A minibinder for the small subunit of assimilatory nitrite reductase

The exposed edge of a β-strand poses a problem of selectivity. Almost any other strand can supply its backbone hydrogen bonds, so recognition must also involve the surrounding side chains, here a mixture of nonpolar and charged groups. The target was the small subunit of assimilatory nitrite reductase [NAD(P)H] from Bacillales. Every structure and every verdict on binding came from computation, not measurement.

Target sequence: MERTLSRVLIGNYSELPERLGKTVIIGDKEIAVFKLANGKIRAIENRCPHKGGVLAEGMVSGEHIFCPMHNWKINVNNGQAQAPDEGCVGTYQVEVKNNSVYVLV

Starting binder, 82 residues: SEEDPRFFGKRPMTILVRHKGENFFLEVEVPKNPEDLDEKDLENEIRKKVKKQYNLSEEDIDEIVEQVLENIKRFYKRRRRQ

This is the structural model for those sequences.
Amino acid sequence: MERTLSRVLIGNYSELPERLGKTVIIGDKEIAVFKLANGKIRAIENRCPHKGGVLAEGMVSGEHIFCPMHNWKINVNNGQAQAPDEGCVGTYQVEVKNNSVYVLV
Amino acid sequence: SEEDPRFFGKRPMTILVRHKGENFFLEVEVPKNPEDLDEKDLENEIRKKVKKQYNLSEEDIDEIVEQVLENIKRFYKRRRRQ
């Protein structure tokens, strides 16, 4: 299925806490949004591929997060779990303009 | 506030719902433990927030509150019973 992406304002860049995730729900999509230490914003599916842990509440280290349930290490740029763990989560495109953060869904 | 949801058994979330072609945006706090969820209290909190943020008819408020509550319940349902 191919669909036009919607550009959805989710908040202000300056109000997002560094190295802490935020759970954002848009319709049927549950998204984890992170502000990394380098200032980049990343958005991924919020449910860990293992047992559905809340990824937004995981520890952020560099460009990875660790699922709070079983410490699966997820790369927030591509959604891939790091070996030996197997699985991935979807990613969402993020745009930041004039202190506004948008997620394309 | 002295109650940080990440440390006191609640989690913050942002919920966006679409109603009559417009987006509505709410920040809410929900219990980490689903057994602590009081649906009536949550509905009342959501309704208060919608009324404070938006100038809407009671019908529109009711419909938005219902959508927000449905999204929160789905969050718990996806994690039920483990």

At the start, the binder's first strand paired with the backbone of target Thr23 and Ile25, while its second helix lay against target Ile25, Glu30, Arg47 and Val54. Each mutant was made from, and compared with, the best design so far. Only improvements were carried forward.

Met13→Tyr sent computed binding sharply down. The methionine, on the first strand, had rested against target Thr23. The mutant could not be placed reliably on the target, so a poor fit of the rigid ring was only a possibility.

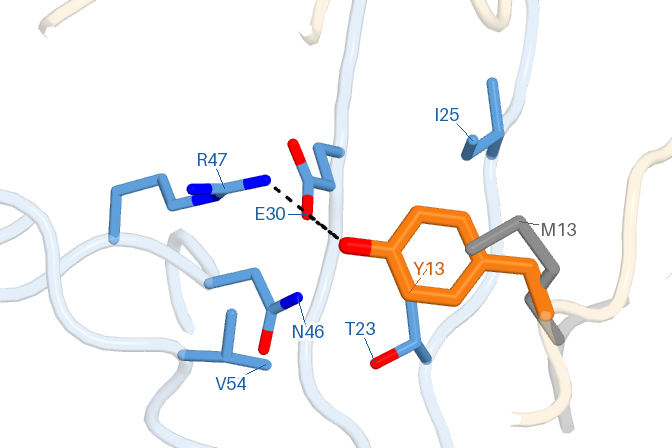
Met13→Tyr near target Thr23 and Ile25, with the old side chain gray, the new one orange and target residues blue. Dashes in these pictures mark polar contacts in a single prediction; some don't hold up in repeat predictions, and the text doesn't count them.

Met13→Leu/Arg79→His was favored by the calculation and became the best design so far. Leucine kept the contact with target Thr23. On the second helix, histidine exchanged arginine's salt bridge to target Glu30 for a hydrogen bond and close packing, while still meeting target Arg47, Gly52 and Val54. Removing a positive charge beside target Arg47 may have helped, but neither swap was tested alone.

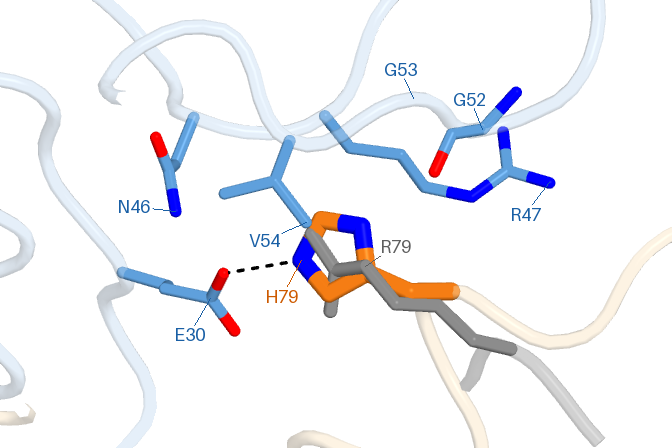
Arg79→His among target Glu30, Arg47, Gly52 and Val54.

Arg81→Gln left computed binding about level. Either side chain at this loop position leaned on target Met69, suggesting that the contact did not need a charge.

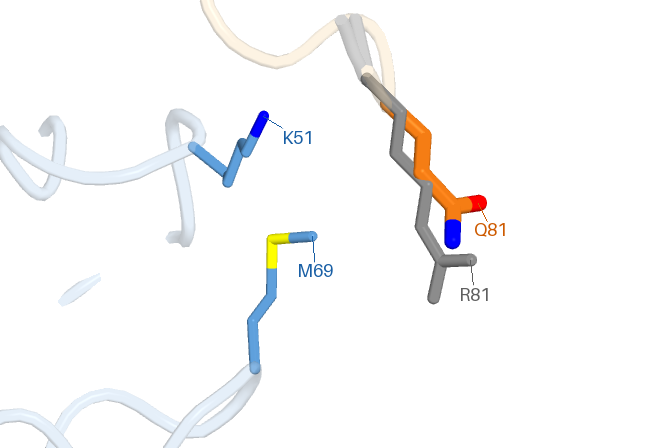
Arg81→Gln beside target Lys51 and Met69.

The Phe25→Met mutant was expected to be a stronger binder, and the swap was kept. This second-strand position touched target Ile10 before and after. A flexible chain may have fitted that branched neighbor better than a flat ring, although the contacts alone did not explain the gain.

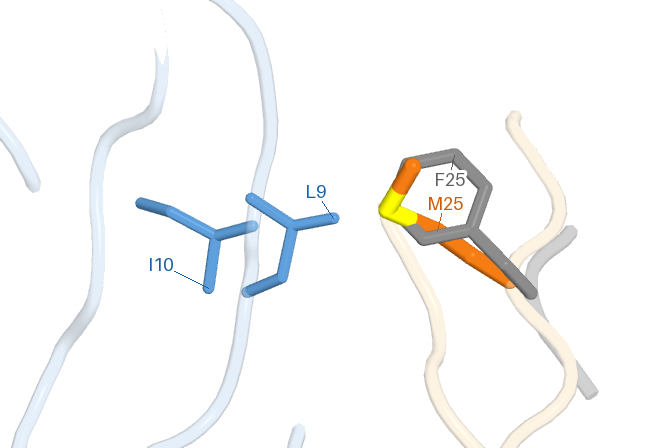
Phe25→Met beside target Leu9 and Ile10.

Arg6→Ser/Arg11→Met/Leu16→Lys was heavily disfavored by the calculation. Serine lost a loop contact with target Leu20, and methionine, on the first strand, could not preserve the salt bridge to target Glu57. Lysine maintained strand pairing but brought a charged side chain against nonpolar target Val8 and Ile26, plausibly at a cost in hydration. Binder His79 also lost its hydrogen bonds to the target.

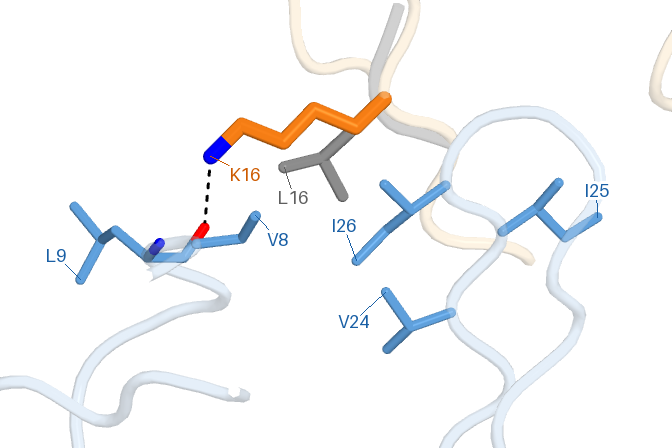
Leu16→Lys near target Val8, Ile25 and Ile26.

With Thr14→Ile/Gln53→Lys, computed binding hardly moved. Like threonine, isoleucine lay against target Lys22 and Val24 and paired with target Thr23 and Ile25 through its backbone, so the hydroxyl seemed dispensable. Binder position 53, in the first helix, had no lasting contact with the target in either form.

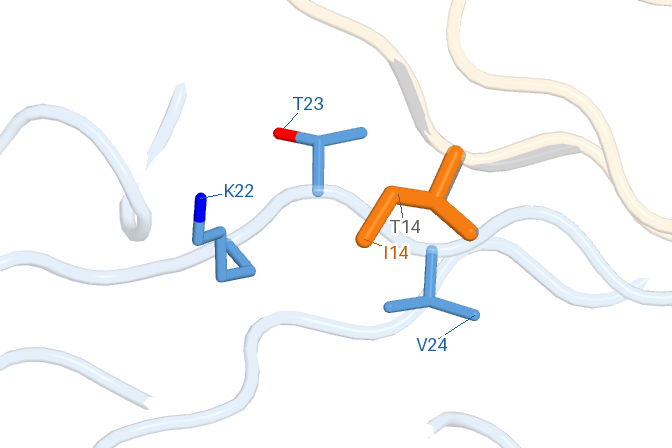
Thr14→Ile alongside target Lys22, Thr23 and Val24.

Leu16→Ile/Leu69→Met/Asn71→Ser raised computed binding, and all three swaps were carried forward. Isoleucine retained leucine's contacts with target Ile25 and Ile26, reached target Val8 and Ile10, and extended backbone pairing to target Gly27. Its β-branched shape generally suits strands. In the binder's second helix, position 69 stayed off the interface, Ser71 only grazed target Ile25 where asparagine had rested on it, and Arg74 gained a hydrogen bond to the target Gly27 backbone.

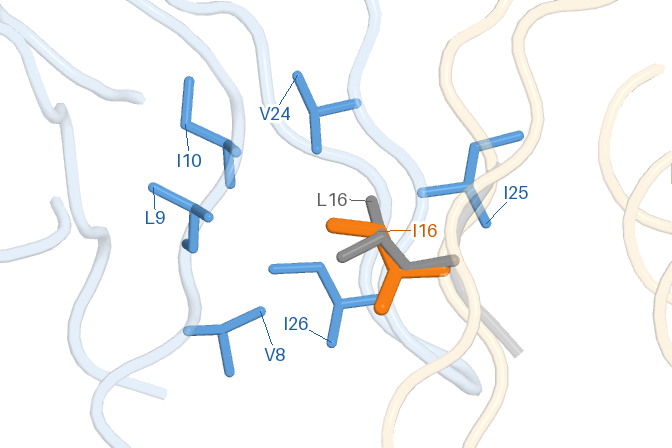
Leu16→Ile among target Val8, Ile10 and Ile26.

Arg11→Asn/Ile15→Leu/Arg78→Tyr was expected to be a weaker binder. The pose shifted, and asparagine met target Leu20 and Gly21 in place of the salt bridge to target Glu57. Leucine still touched target Ile25. On the second helix, tyrosine lay against target Arg47 and Gly52 but gave up arginine's salt bridge to target Glu30 and hydrogen bond to the target Asp28 backbone. The lost charge pairs offered a likely explanation.

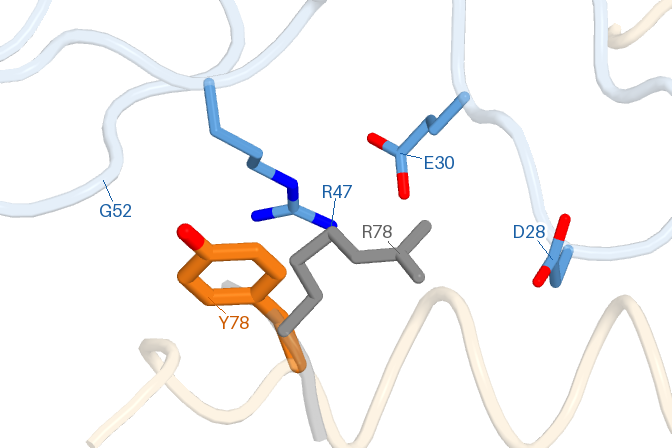
Arg78→Tyr near target Asp28, Glu30, Arg47 and Gly52.

After Arg11→Leu/Ile16→Met/Phe75→Leu, computed binding fell steeply. The salt bridge to target Glu57 disappeared, and the new methionine lost both target Ile10 and the pairing with target Gly27. On the second helix, phenylalanine had spanned target Ile25, Glu30 and Val54, whereas the smaller leucine reached only the glutamate. Any of these losses could have contributed.

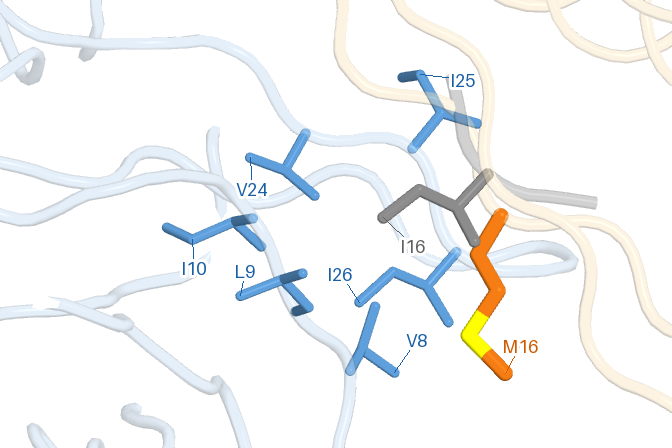
Ile16→Met among target Val8, Ile10 and Ile26.

Ser71→Asn was neither favored nor disfavored by the calculation, so serine stayed. The reversal restored packing against target Ile25 to no evident benefit. It also suggested that the earlier gain owed little to binder Ser71, leaving Ile16 a likelier source than Met69, which lay outside the interface.

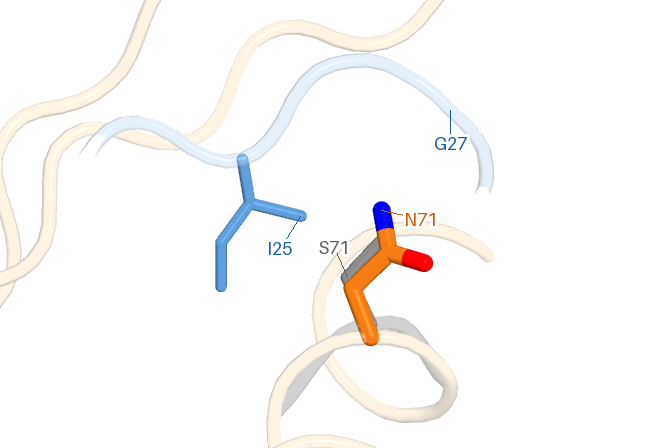
Ser71→Asn beside target Ile25 and Gly27.

Arg6→Ala made little difference to computed binding. The binder loop let go of target Leu20, while binder Arg74 picked up a contact with target Asp28. The loop contact appeared expendable.

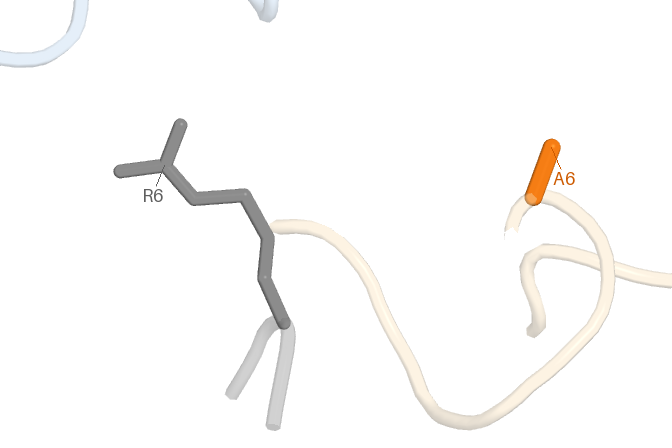
Arg6→Ala, with the old binder laid onto the new pose and no target residue near enough to draw.

The Asp4→Pro/Phe8→Tyr/Thr14→Ile mutant was expected to bind about as well as the best design so far. Neither of the two loop positions engaged the target consistently, before or after. On the strand, isoleucine again reproduced threonine's packing and backbone pairing.

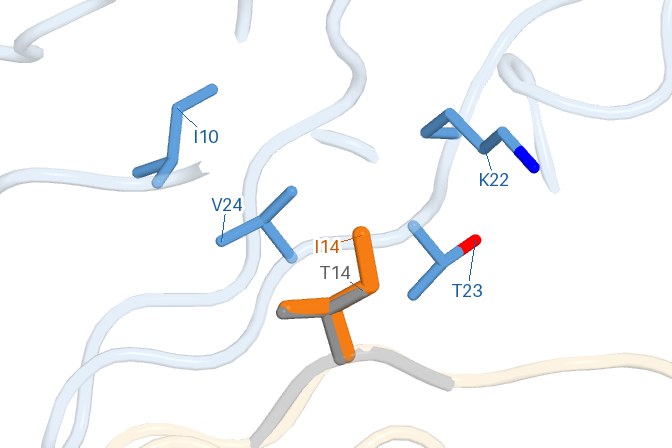
Thr14→Ile near target Ile10, Lys22, Thr23 and Val24.

Under Glu27→Trp, computed binding held steady. This second-strand swap removed a salt bridge to target Lys22 and put no stable contact in its place. Ion pairs near solvent often barely repay the water they displace, which may have been the case here.

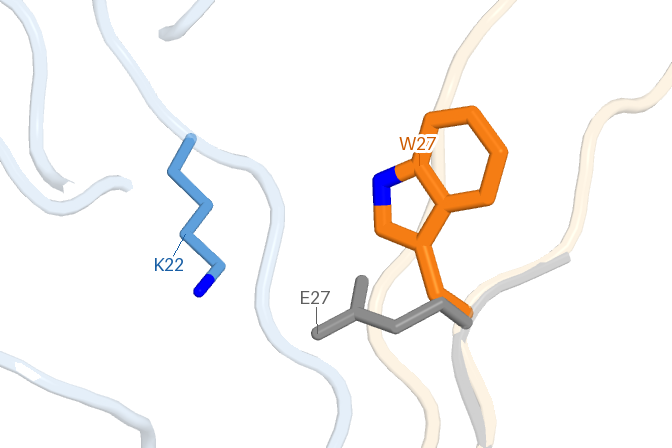
Glu27→Trp beside target Lys22.

Asp4→Ala/Arg6→Val/Arg74→Tyr was disfavored by the calculation. Tyrosine dropped the helix's hydrogen bond to target Gly27. Binder Ile16 also lost its pairing with that glycine, and binder Phe75 left target Val54. Valine gave up target Leu20, but both loop positions had tolerated other swaps, making Arg74→Tyr the likeliest cause, though not an isolated one.

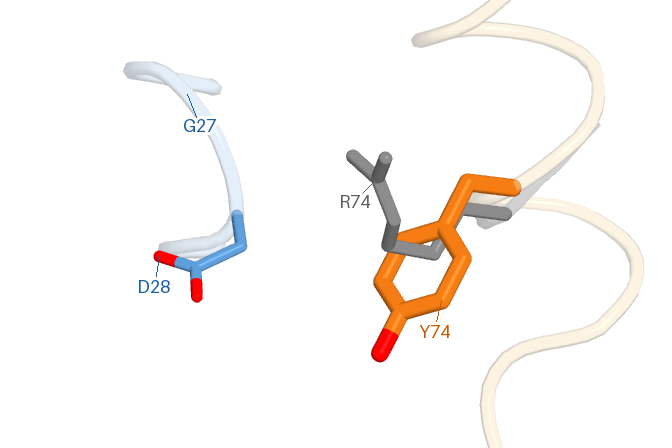
Arg74→Tyr beside target Gly27 and Asp28.

Leu13→Ser was expected to be a much weaker binder. Leucine had packed against target Thr23, which serine scarcely reached, and binder Phe75 again lost target Val54. Together with the tyrosine result, this suggested a need for a medium-sized aliphatic side chain here.

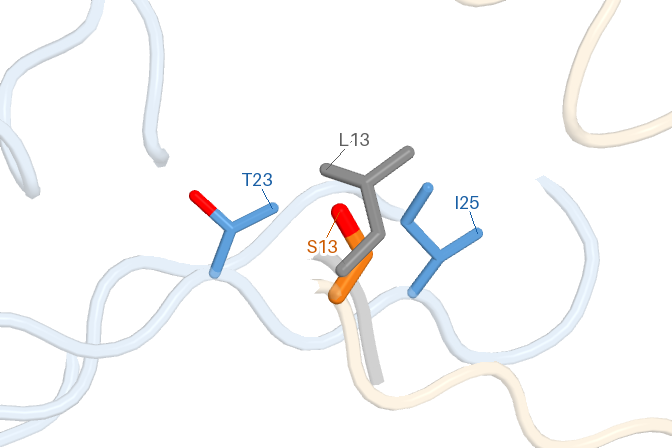
Leu13→Ser near target Thr23 and Ile25.

With Ile15→Tyr/His79→Tyr, computed binding went down. Binder Tyr15 still touched target Ile25, but binder Phe75 no longer did, and the hydrogen bonds to target Gly27 were lost. Binder Tyr79 kept only target Val54, abandoning histidine's contacts with target Glu30, Arg47 and Gly52. Either ring may have been too large for its place.

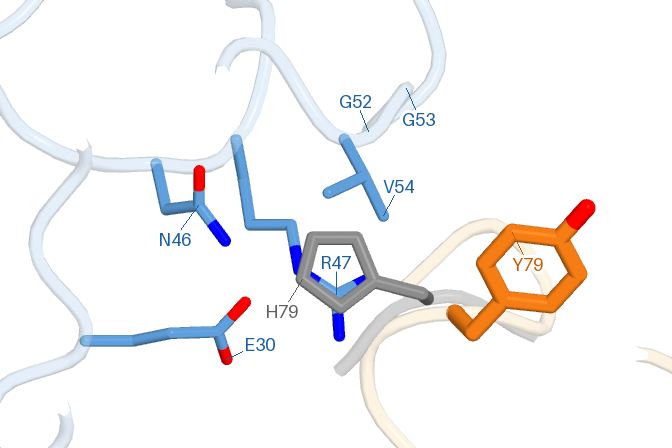
His79→Tyr among target Glu30, Arg47, Gly52 and Val54.

Asp4→Glu/Leu13→Arg/Arg78→Gln was strongly disfavored by the calculation. Binder position 4 remained uninvolved, while the new arginine gained a hydrogen bond to target Thr23 and a salt bridge to target Glu57. Glutamine, however, lost target Asp28 and Glu30 and only brushed target Arg47, and binder His79 parted from target Glu30 and Arg47. New polar contacts on the strand apparently could not offset the loss of leucine, of the helix network, or of both.

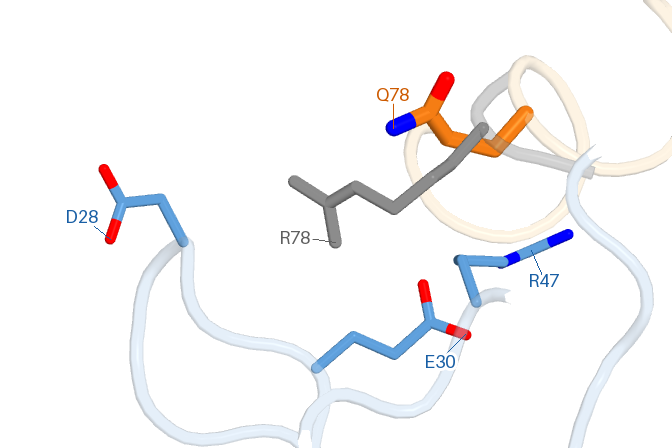
Arg78→Gln near target Asp28, Glu30 and Arg47.

Arg6→Glu/Ile15→Leu/Arg78→His lowered computed binding. Glutamate lost target Leu20, leucine kept target Ile25, and the new histidine touched only target Arg47. As in the other mutants lacking binder Arg78, its neighbor His79 separated from target Glu30 and Arg47, suggesting that the arginine helped hold it in place.

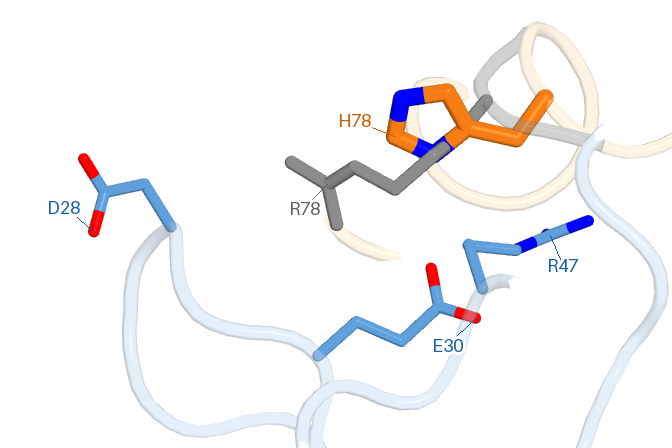
Arg78→His near target Asp28, Glu30 and Arg47.

Glu27→Tyr left computed binding essentially unchanged. Like tryptophan, tyrosine gave up the salt bridge to target Lys22 without finding another partner, further evidence that this pair contributed little.

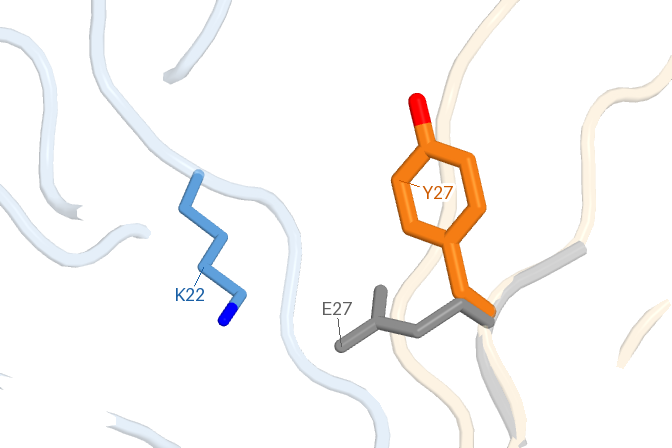
Glu27→Tyr beside target Lys22.

The best design overall carried Met13→Leu/Leu16→Ile/Phe25→Met/Leu69→Met/Asn71→Ser/Arg79→His. It was expected to be a far stronger binder than the starting design, and its interface was predicted with confidence.

Final sequence: SEEDPRFFGKRPLTIIVRHKGENFMLEVEVPKNPEDLDEKDLENEIRKKVKKQYNLSEEDIDEIVEQVMESIKRFYKRHRRQ

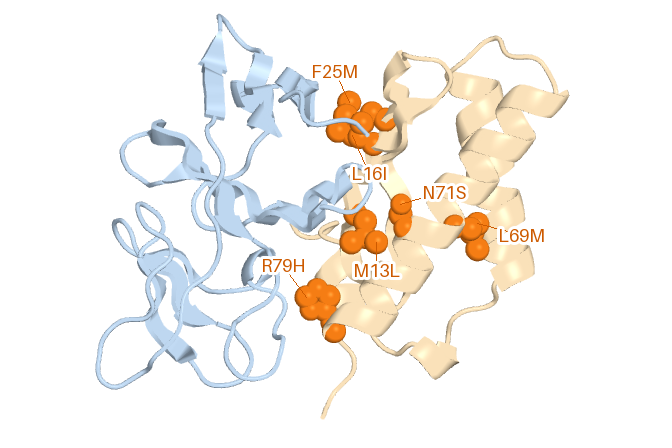
The whole final complex, with the target pale blue, the binder pale orange and side chains that differ from the start shown as orange spheres.

The predictions favored a binder strand paired with the target from Thr23 to Gly27 and lined with aliphatic side chains. Leucine suited binder position 13, against target Thr23, where serine and tyrosine were each very costly. Methionine was preferred to phenylalanine at binder position 25, against target Ile10. Isoleucine appeared best at binder position 16, among target Val8, Ile10 and Ile26, whereas lysine and methionine there occurred only in strongly disfavored combinations.

Around that strand, the calculation favored designs with binder Arg11 paired with target Glu57, binder Arg74 bonded to the target Gly27 backbone, the ring of binder Phe75 across target Ile25 and Val54, and binder Arg78 and His79 together at target Glu30 and Arg47. Mutants that removed these arginines, shrank the ring or put tyrosines at binder positions 15 and 79 were all disfavored, although each carried several swaps. Binder positions 6, 14, 27, 71 and 81 tolerated substitution, so a modelled contact, even a salt bridge, did not by itself mark a side chain as one to preserve.